Side-chain swaps in an antibody Fv designed against a FeoA-like protein

The target was the ferrous iron transporter FeoA-like domain-containing protein from unclassified Gammaproteobacteria.

Target sequence: MTLAELKKDQKARIKKINLENPNMIRLMILGLVEDAEIGFISASLGGDPIEFDLYGSAISLRKSEAQEFQVEII

Starting Fv, numbered sequentially along each of its heavy and light chains: VH: EVQLVESGGVVVQPGGSLRLSCAASGFIFSISGMSWVRQAPGKGLEWVSLIGGGDNPSYYADSVKGRFTISRDNSKNSLYLQMSSLRAEDTALYYCASRAYVLRSGNLSSTAVWGKGTTVTVSS VL: DIQMTQSPSSLSASVGDRVTITCQASQVVDSFLNWYQQKPGKAPKLLIYDADNLETGVPSRFSGSGSGTDFTFTISSLQPEDIATYYCQQTKSTTRTFGPGTKVDIK

Predicted complex (target, then binder):
């Protein structure tokens, strides 16, 4: 599943990242790397962008960005 | 180009302490997860510890949990393993390893990298 | 922790033979399984990642397959430089356990 599919009350671990997207290095520097644990906070009306919890900090991703992260529910 | 170099392995007594270092170069260290893997003489590979890129947590094999601490210093491109309460069964060649992230010609990719290892001998 | 087993523990084969090594996980690891080659006196080298992806620069005679708990590593035509011990490693869990290894020799 991808990070874009994370739902309310779910937490996931990042397993793979699509490195062909040129914006990935910025997101990875923010902490979205393999084995990072990330939780769902909210989605905007229309489901984009999506707000996630990354170790107590909120990070907002577009759905297209979140789709680049393969995750597993934990 | 992409390189890991371990150091600090010596002979120590049981119950002693030792800190291993791993110097990294040629890749984006701060976002790359780092591992320690050990190999006792004549034995197979044993995963020891993992520290994630970013602010991610650290993980340990049950055999070393509570005795070993993995850490990193991104400003020095360095990985560490603080070992304490050392036992004879900790005698091994210690490798650092990574799935290293590299930016080349505008393309982000990853590559596996291992050092040559540093030998720890726990002997009375 | 996820326990890994390998079969056989050792083998001898002739140059040009097809060599098959299997690896089993005690729990489902999906496709998060790597294969490493370690030549005597050298650091391990990654050959296959995520069950079936060839690492850059690795010869095409090496391949991997499987998912879940059962995985296979194949050398399509054994070469003299392939004398080594081969390890599987699961990467599904954060405790990235290795298999016990398979020693490959030439007859």
């Amino acid at each position: 599943m991808t990070l874009a599919e994370l739902k309310k009350d779910q937490k996931a671990r990042i397993k793979k990242i699509n490195l062909e997207n040129p914006n990935m290095i910025r997101l990875m520097i923010l902490g979205l790397v393999e084995d990072a644990e990330i939780g769902f906070i909210s989605a905007s009306l229309g489901g984009d962008p999506i707000e996630f919890d990354l170790y107590g900090s909120a990070i907002s991703l577009r759905k297209s960005e979140a789709q680049e992260f393969q995750v597993e529910i934990i | 180009e992409v390189q890991l170099v371990e150091s600090g392995g010596v002979v120590v007594q049981p119950g002693g302490s030792l800190r291993l270092s791993c110097a990294a170069s040629g890749f984006i260290f701060s976002i790359s997860g780092m591992s320690w893997v050990r190999q006792a003489p004549g034995k197979g590979l044993e995963w020891v510890s993992l520290i994630g890129g970013g602010d991610n947590p650290s993980y340990y094999a049950d055999s070393v949990k509570g005795r070993f601490t993995i850490s990193r210093d991104n400003s020095k491109n360095s990985l560490y393993l603080q070992m304490s309460s050392l036992r004879a069964e900790d005698t091994a060649l210690y490798y650092c390893a990574s799935r290293a992230y590299v930016l080349r010609s505008g393309n982000l990719s990853s590559t596996a990298v291992w050092g040559k290892g540093t030998t720890v001998t726990v002997s009375s | 922790d996820i326990q890994m087993t390998q079969s056989p523990s050792s083998l001898s084969a002739s140059v040009g033979d097809r060599v098959t090594i299997t690896c089993q996980a005690s729990q489902v690891v999906d496709s998060f399984l790597n294969w490493y080659q370690q030549k005597p006196g050298k650091a391990p080298k990654l050959l296959i990642y995520d069950a079936d992806n060839l690492e850059t620069g690795v010869p095409s005679r090496f391949s991997g397959s499987g998912s879940g708990t059962d995985f296979t590593f194949t050398i399509s035509s054994l070469q003299p430089e392939d004398i080594a011990t081969y390890y599987c490693q699961q990467t599904k869990s954060t405790t990235r356990t290795f298999g016990p290894g398979t020693k490959v020799d030439i007859k």

Every structure and binding effect described here was predicted by computation, and none was measured.

The first variant, heavy D55→G in CDR-H2, was computed to bind the target more tightly. The aspartate had only grazed target Y55, and the glycine made no lasting contact. Nearby, heavy P57 moved from target Y55 to D35, heavy Y59 gained a hydrogen bond to target R13, and heavy N56 lost its contact with target A36 and its hydrogen bond to Y55. The benefit was probably indirect, with a flexible glycine letting the loop settle differently. This variant became the parent.

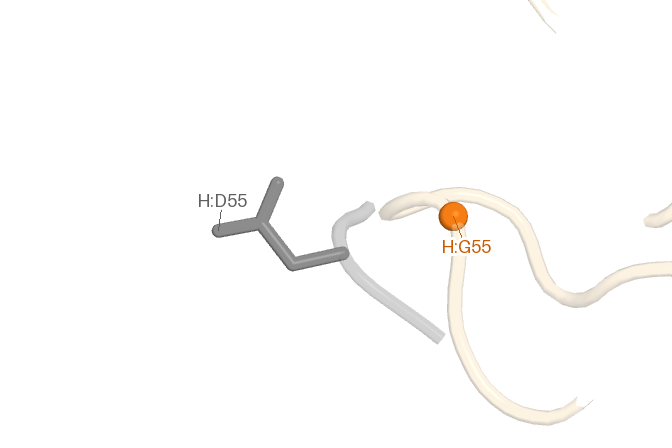
Heavy D55→G, with the old side chain gray and the new one orange; target residues, blue in close-ups, were too distant to be drawn here. Only one of the repeated predictions is pictured each time, with dashes for its possible hydrogen bonds; some don't hold up in repeat predictions, and the text doesn't count them.

Heavy S30→I in CDR-H1 impaired predicted binding. Neither residue contacted the target consistently, but heavy N56 and P57 returned to their starting contacts, and heavy Y59 lost its hydrogen bond to target R13. The swap may therefore have acted by undoing the CDR-H2 rearrangement, and it was not kept.

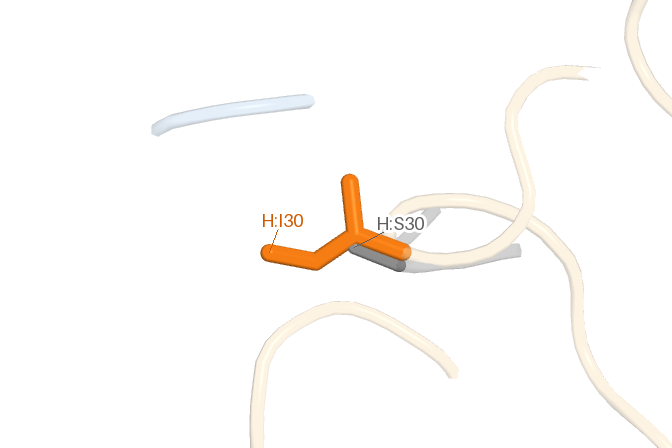
Heavy S30→I, with no target residue near enough to be drawn.

The modelled outcome of heavy L108→Y with light R96→T was a greatly destabilized complex. In the parent, heavy L108 in CDR-H3 lay against target L19 and I25, while light R96 in CDR-L3 formed a salt bridge with target D35. The variant could not be placed reliably on the target, so its contacts were unknown. Crowding of the hydrophobic patch and loss of the charge pair were both plausible causes. The parent was retained.

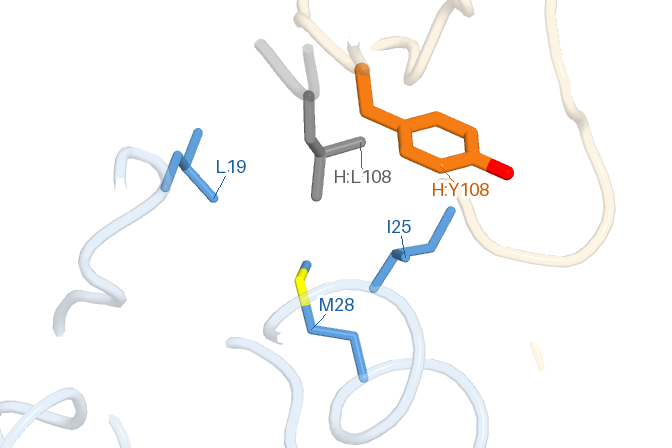
Heavy L108→Y, with the variant superimposed on the parent's pose, beside target L19, I25 and M28.

In the light F32→I variant, the predicted grip on the target loosened. The CDR-L1 phenylalanine had rested against target K15, which the isoleucine scarcely reached. A flat ring can cover the long aliphatic stem of a lysine, and the shorter, branched side chain apparently could not replace it. The swap was discarded.

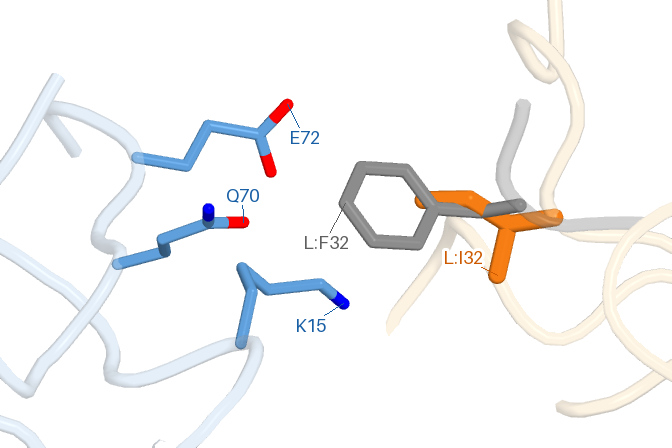
Light F32→I beside target K15, Q70 and E72.

When heavy Y101→L and heavy L103→W were introduced into the parent's CDR-H3, predicted binding declined. Heavy L101 kept the tyrosine's contacts with target L19 and M28, and heavy W103 packed against target I25, which the leucine had only brushed. Light T94 also gained contact with target R13. These contacts did not explain the decline, and neither swap was kept.

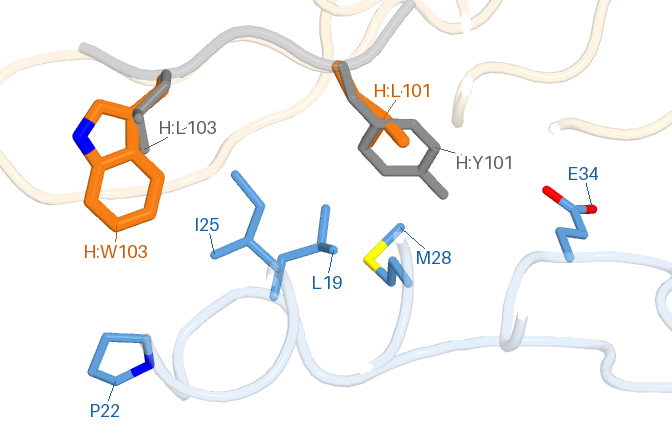
Heavy Y101→L and L103→W among target L19, P22, I25, M28 and E34.

For heavy L50→S with heavy Y101→M, the computation gave weaker binding. Heavy L50 in CDR-H2 had lightly touched target D35, whereas the serine had no regular partner. The methionine still met target L19 and M28, but heavy Y59 lost its hydrogen bond to target E37. Both variants lacking heavy Y101 had thus fared worse, suggesting that its ring suited this patch, although each carried a second swap. The parent stayed unchanged.

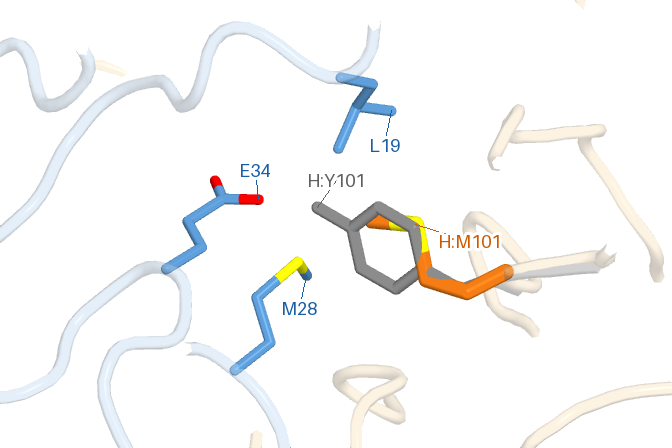
Heavy Y101→M beside target L19, M28 and E34.

Heavy I28→T, examined together with heavy S110→Y, impaired modelled binding. In CDR-H1, the threonine gave up the isoleucine's marginal contact with target I25. In CDR-H3, the tyrosine lay against target L19, which the serine had hardly reached. The added packing was evidently not enough to make the pair favorable, though the cost could not be assigned to either swap. Both were dropped.

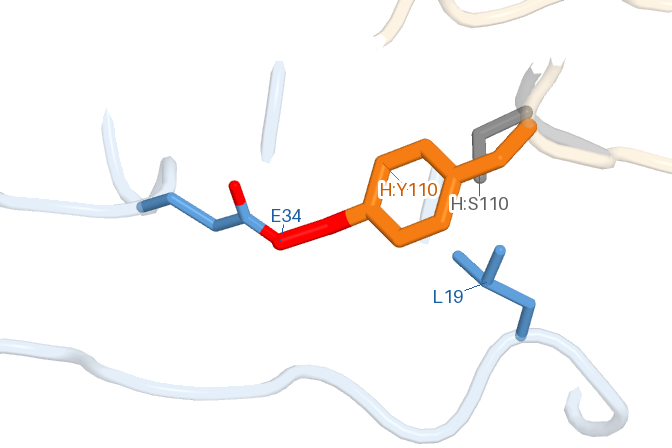
Heavy S110→Y beside target L19 and E34.

The predicted outcome of heavy L50→F with light D50→A was a much less stable complex. The phenylalanine lost the leucine's faint contact with target D35. Light D50 in CDR-L2 had formed a salt bridge with target K16, whereas the alanine merely skimmed K15. Elsewhere, the backbone hydrogen bond of light K92 moved from target K15 to R13, heavy I31 left target V33, and heavy Y59 lost its bond to target R13. The missing charge pair, the bulkier ring or both may have shifted the Fv on the target. The variant was set aside.

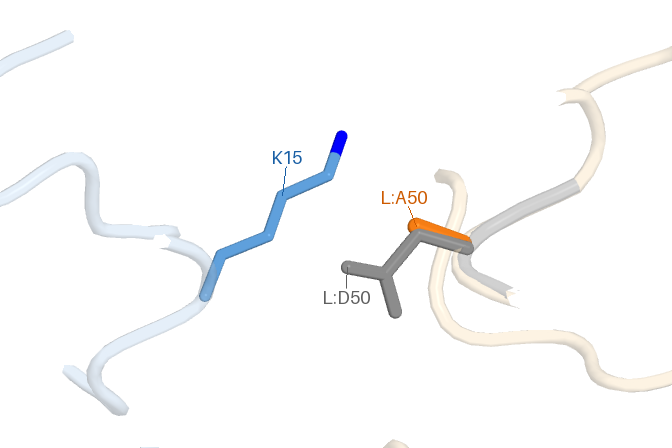
Light D50→A beside target K15, with the parent superimposed on the variant's pose.

With heavy G52→L and light T94→V, the modelled grip on the target tightened. Heavy G52 in CDR-H2 had made no sustained contact, and light T94 in CDR-L3 had only grazed target R13. Both new side chains packed against target D35. Light R96 gained a salt bridge with target E34, and heavy P57 moved from target D35 back to Y55, while heavy I31 lost target V33 and heavy Y59 lost its hydrogen bond to target E37. The aliphatic side chains probably filled space around target D35, but their separate contributions were unresolved. Both were carried forward in the new parent.

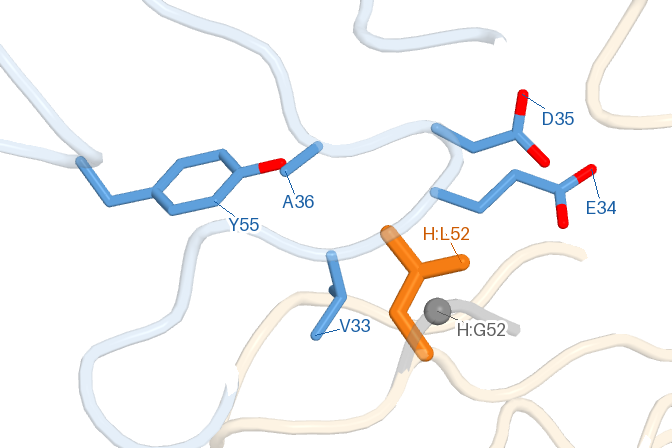
Heavy G52→L beside target V33, E34, D35, A36 and Y55.

When light K92→Y was introduced into this parent, predicted binding held steady. The CDR-L3 lysine's salt bridge with target E72 gave way to tyrosine packing against the same residue, and the backbone hydrogen bond to target K15 persisted. Light F32 gained contact with target K16, and heavy N56 lost contact with target Y55. The new packing seemed to offset the lost charge pair, and the parent was retained.

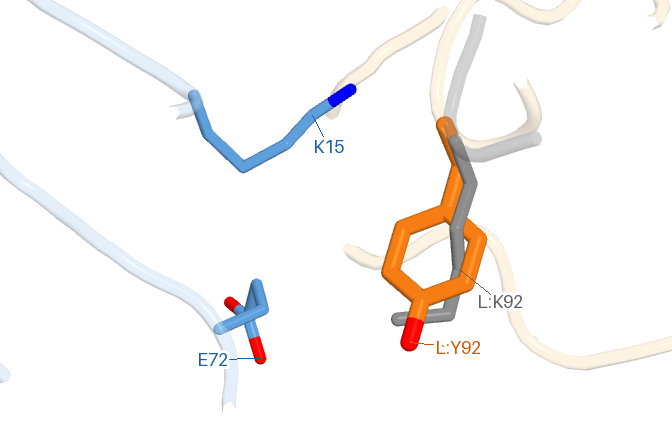
Light K92→Y beside target K15 and E72.

Heavy S110→F with light V94→Y was computed to weaken binding. The phenylalanine lay against target L19, which the serine had only brushed. The tyrosine extended the valine's contact with target D35 to R13 and E37, and hydrogen-bonded to E37 and the D35 backbone. However, the backbone bond of light K92 switched from target K15 to R13, and light R96 lost its salt bridge with target E34 while also moving away from the like-charged K15. One or both rings may have displaced CDR-L3 at a cost exceeding the local gains. Neither was kept.

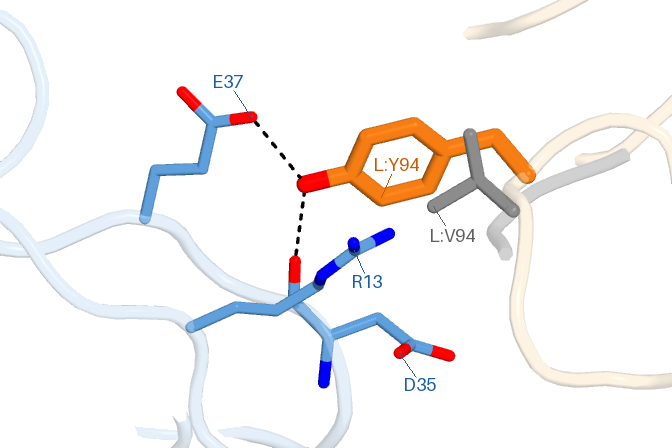
Light V94→Y beside target R13, D35 and E37.

Light D30→E in CDR-L1 did not move predicted binding. The aspartate had sat near the similarly negative target E72, and so did the glutamate, while light F32 lost its contact with that residue. Lengthening the side chain presumably left any repulsion in place. The swap was not adopted.

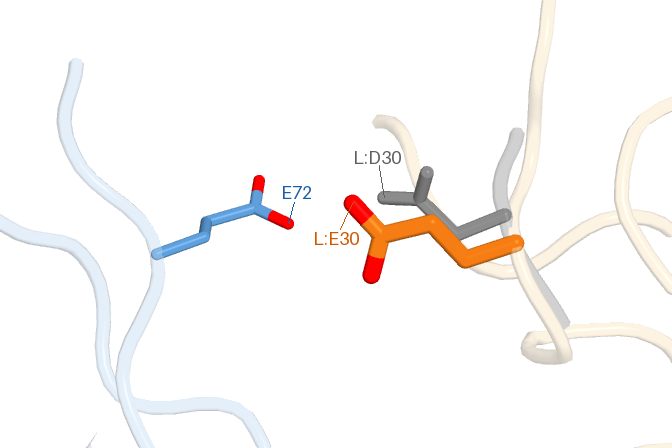
Light D30→E beside target E72.

The computed outcome of heavy L103→I with light R96→T was a destabilized complex. Heavy L103 packed against target I25 in this parent, and the isoleucine did the same. Light R96 had formed salt bridges with target E34 and D35, whereas the threonine made no persistent contact. Losing these charge pairs was the likelier cause, even though the swap also removed a positive charge near target K15. This reading agreed with the earlier light R96→T variant, but the swap was never tested alone. The parent was kept.

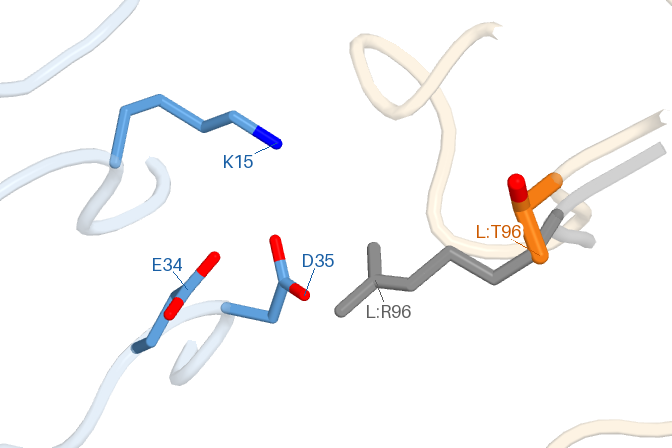
Light R96→T beside target K15, E34 and D35.

In the variant carrying heavy I31→L and heavy G54→T, the predicted grip loosened. The CDR-H1 leucine preserved the isoleucine's packing against target M28 and I29. The CDR-H2 glycine had lightly touched target M28, I29 and G31, whereas the threonine grazed only G31. Heavy N56 lost target Y55, although heavy L52 gained target A36 and light D50 gained packing against target K16. A branched residue may have fitted poorly at heavy 54, but the contacts gave no clear cause. Both swaps were discarded.

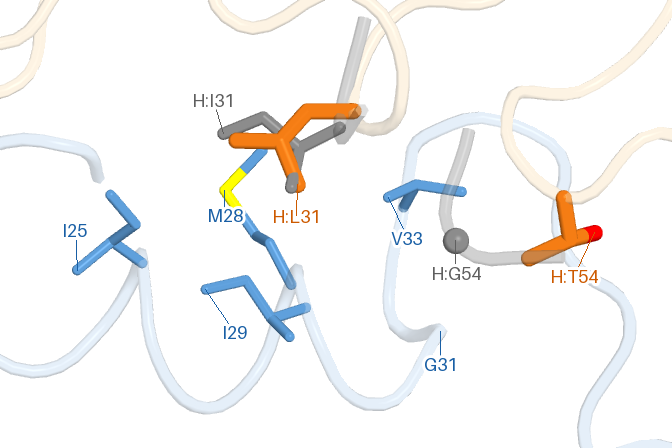
Heavy I31→L and G54→T among target I25, M28, I29, G31 and V33.

When heavy G53→P and light T95→I were introduced, modelled binding stayed about the same. The CDR-H2 proline settled against target V33, which the glycine had scarcely reached, while heavy N56 lost contact with target Y55. Neither residue at light 95 engaged the target steadily. The gain and loss may have cancelled, and the parent was retained.

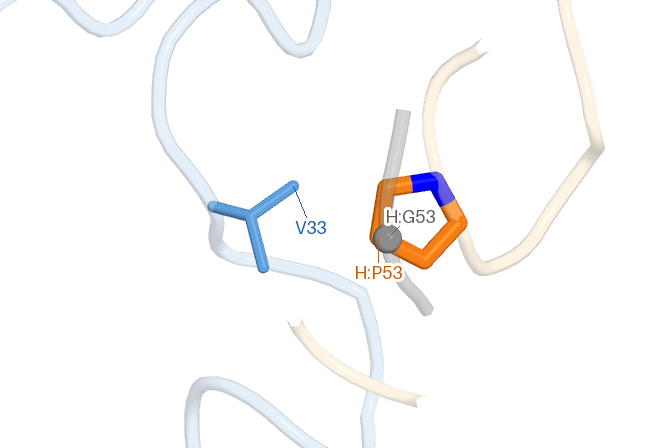
Heavy G53→P beside target V33.

For heavy G33→N with heavy S110→R, the computation gave tighter binding. The CDR-H1 glycine had lacked a regular partner, whereas the asparagine hydrogen-bonded to the backbone of target E34. The arginine turned the serine's glancing contact with target L19 into packing and added a salt bridge with target E34. Its aliphatic stem and charged tip probably suited this junction of hydrophobic and acidic surface, where tyrosine and phenylalanine had offered only packing. Neither swap was tested alone, and both were carried forward.

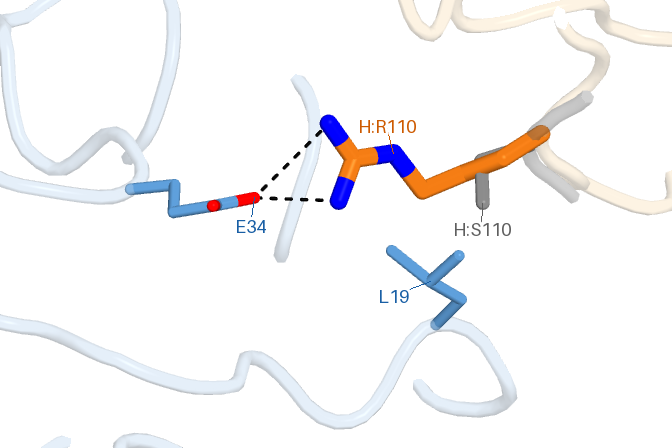
Heavy S110→R beside target L19 and E34.

This last variant was the best design overall. It carried heavy G33→N, G52→L, D55→G and S110→R together with light T94→V. Its interface was modelled with confidence, and its predicted binding was far better than that of the starting Fv.

Final sequence: VH: EVQLVESGGVVVQPGGSLRLSCAASGFIFSISNMSWVRQAPGKGLEWVSLILGGGNPSYYADSVKGRFTISRDNSKNSLYLQMSSLRAEDTALYYCASRAYVLRSGNLSRTAVWGKGTTVTVSS VL: DIQMTQSPSSLSASVGDRVTITCQASQVVDSFLNWYQQKPGKAPKLLIYDADNLETGVPSRFSGSGSGTDFTFTISSLQPEDIATYYCQQTKSVTRTFGPGTKVDIK

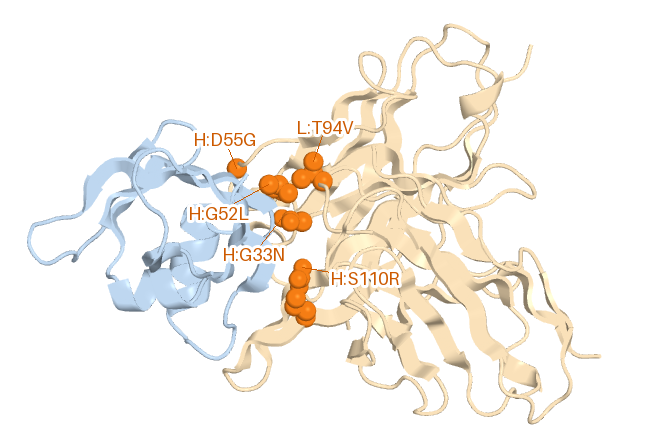
The final complex, with the target pale blue, the Fv pale orange and the side chains that differ from the start shown as orange spheres.

Taken together, the predictions favored a binder that surrounded target E34 and D35 with positive charge, hydrogen bonding and aliphatic packing. Arginines at light 96 and heavy 110 supplied the charge, asparagine at heavy 33 reached the target backbone, and leucine at heavy 52 and valine at light 94 supplied the packing. The hydrophobic target patch of L19, I25, M28 and I29 was covered by heavy I31, Y101, L103 and L108. Target K15 was best served by an aromatic ring at light 32, alongside backbone hydrogen bonds from light T91 and K92, with tyrosine tolerated at light 92. Glycine was preferred to aspartate at heavy 55, despite making no steady contact itself.

The predictions disfavored isoleucine at heavy 30 or light 32. Less certainly, because the swaps came in pairs, they also disfavored removing the charge of light R96 or D50, replacing heavy Y101 or G54, and placing aromatic rings at heavy 50, 103, 108 or 110 or at light 94. Added contact alone did not ensure better predicted binding, and the favored additions of bulk were those that left the charge pairing of light R96 and the backbone bonds to target K15 in place.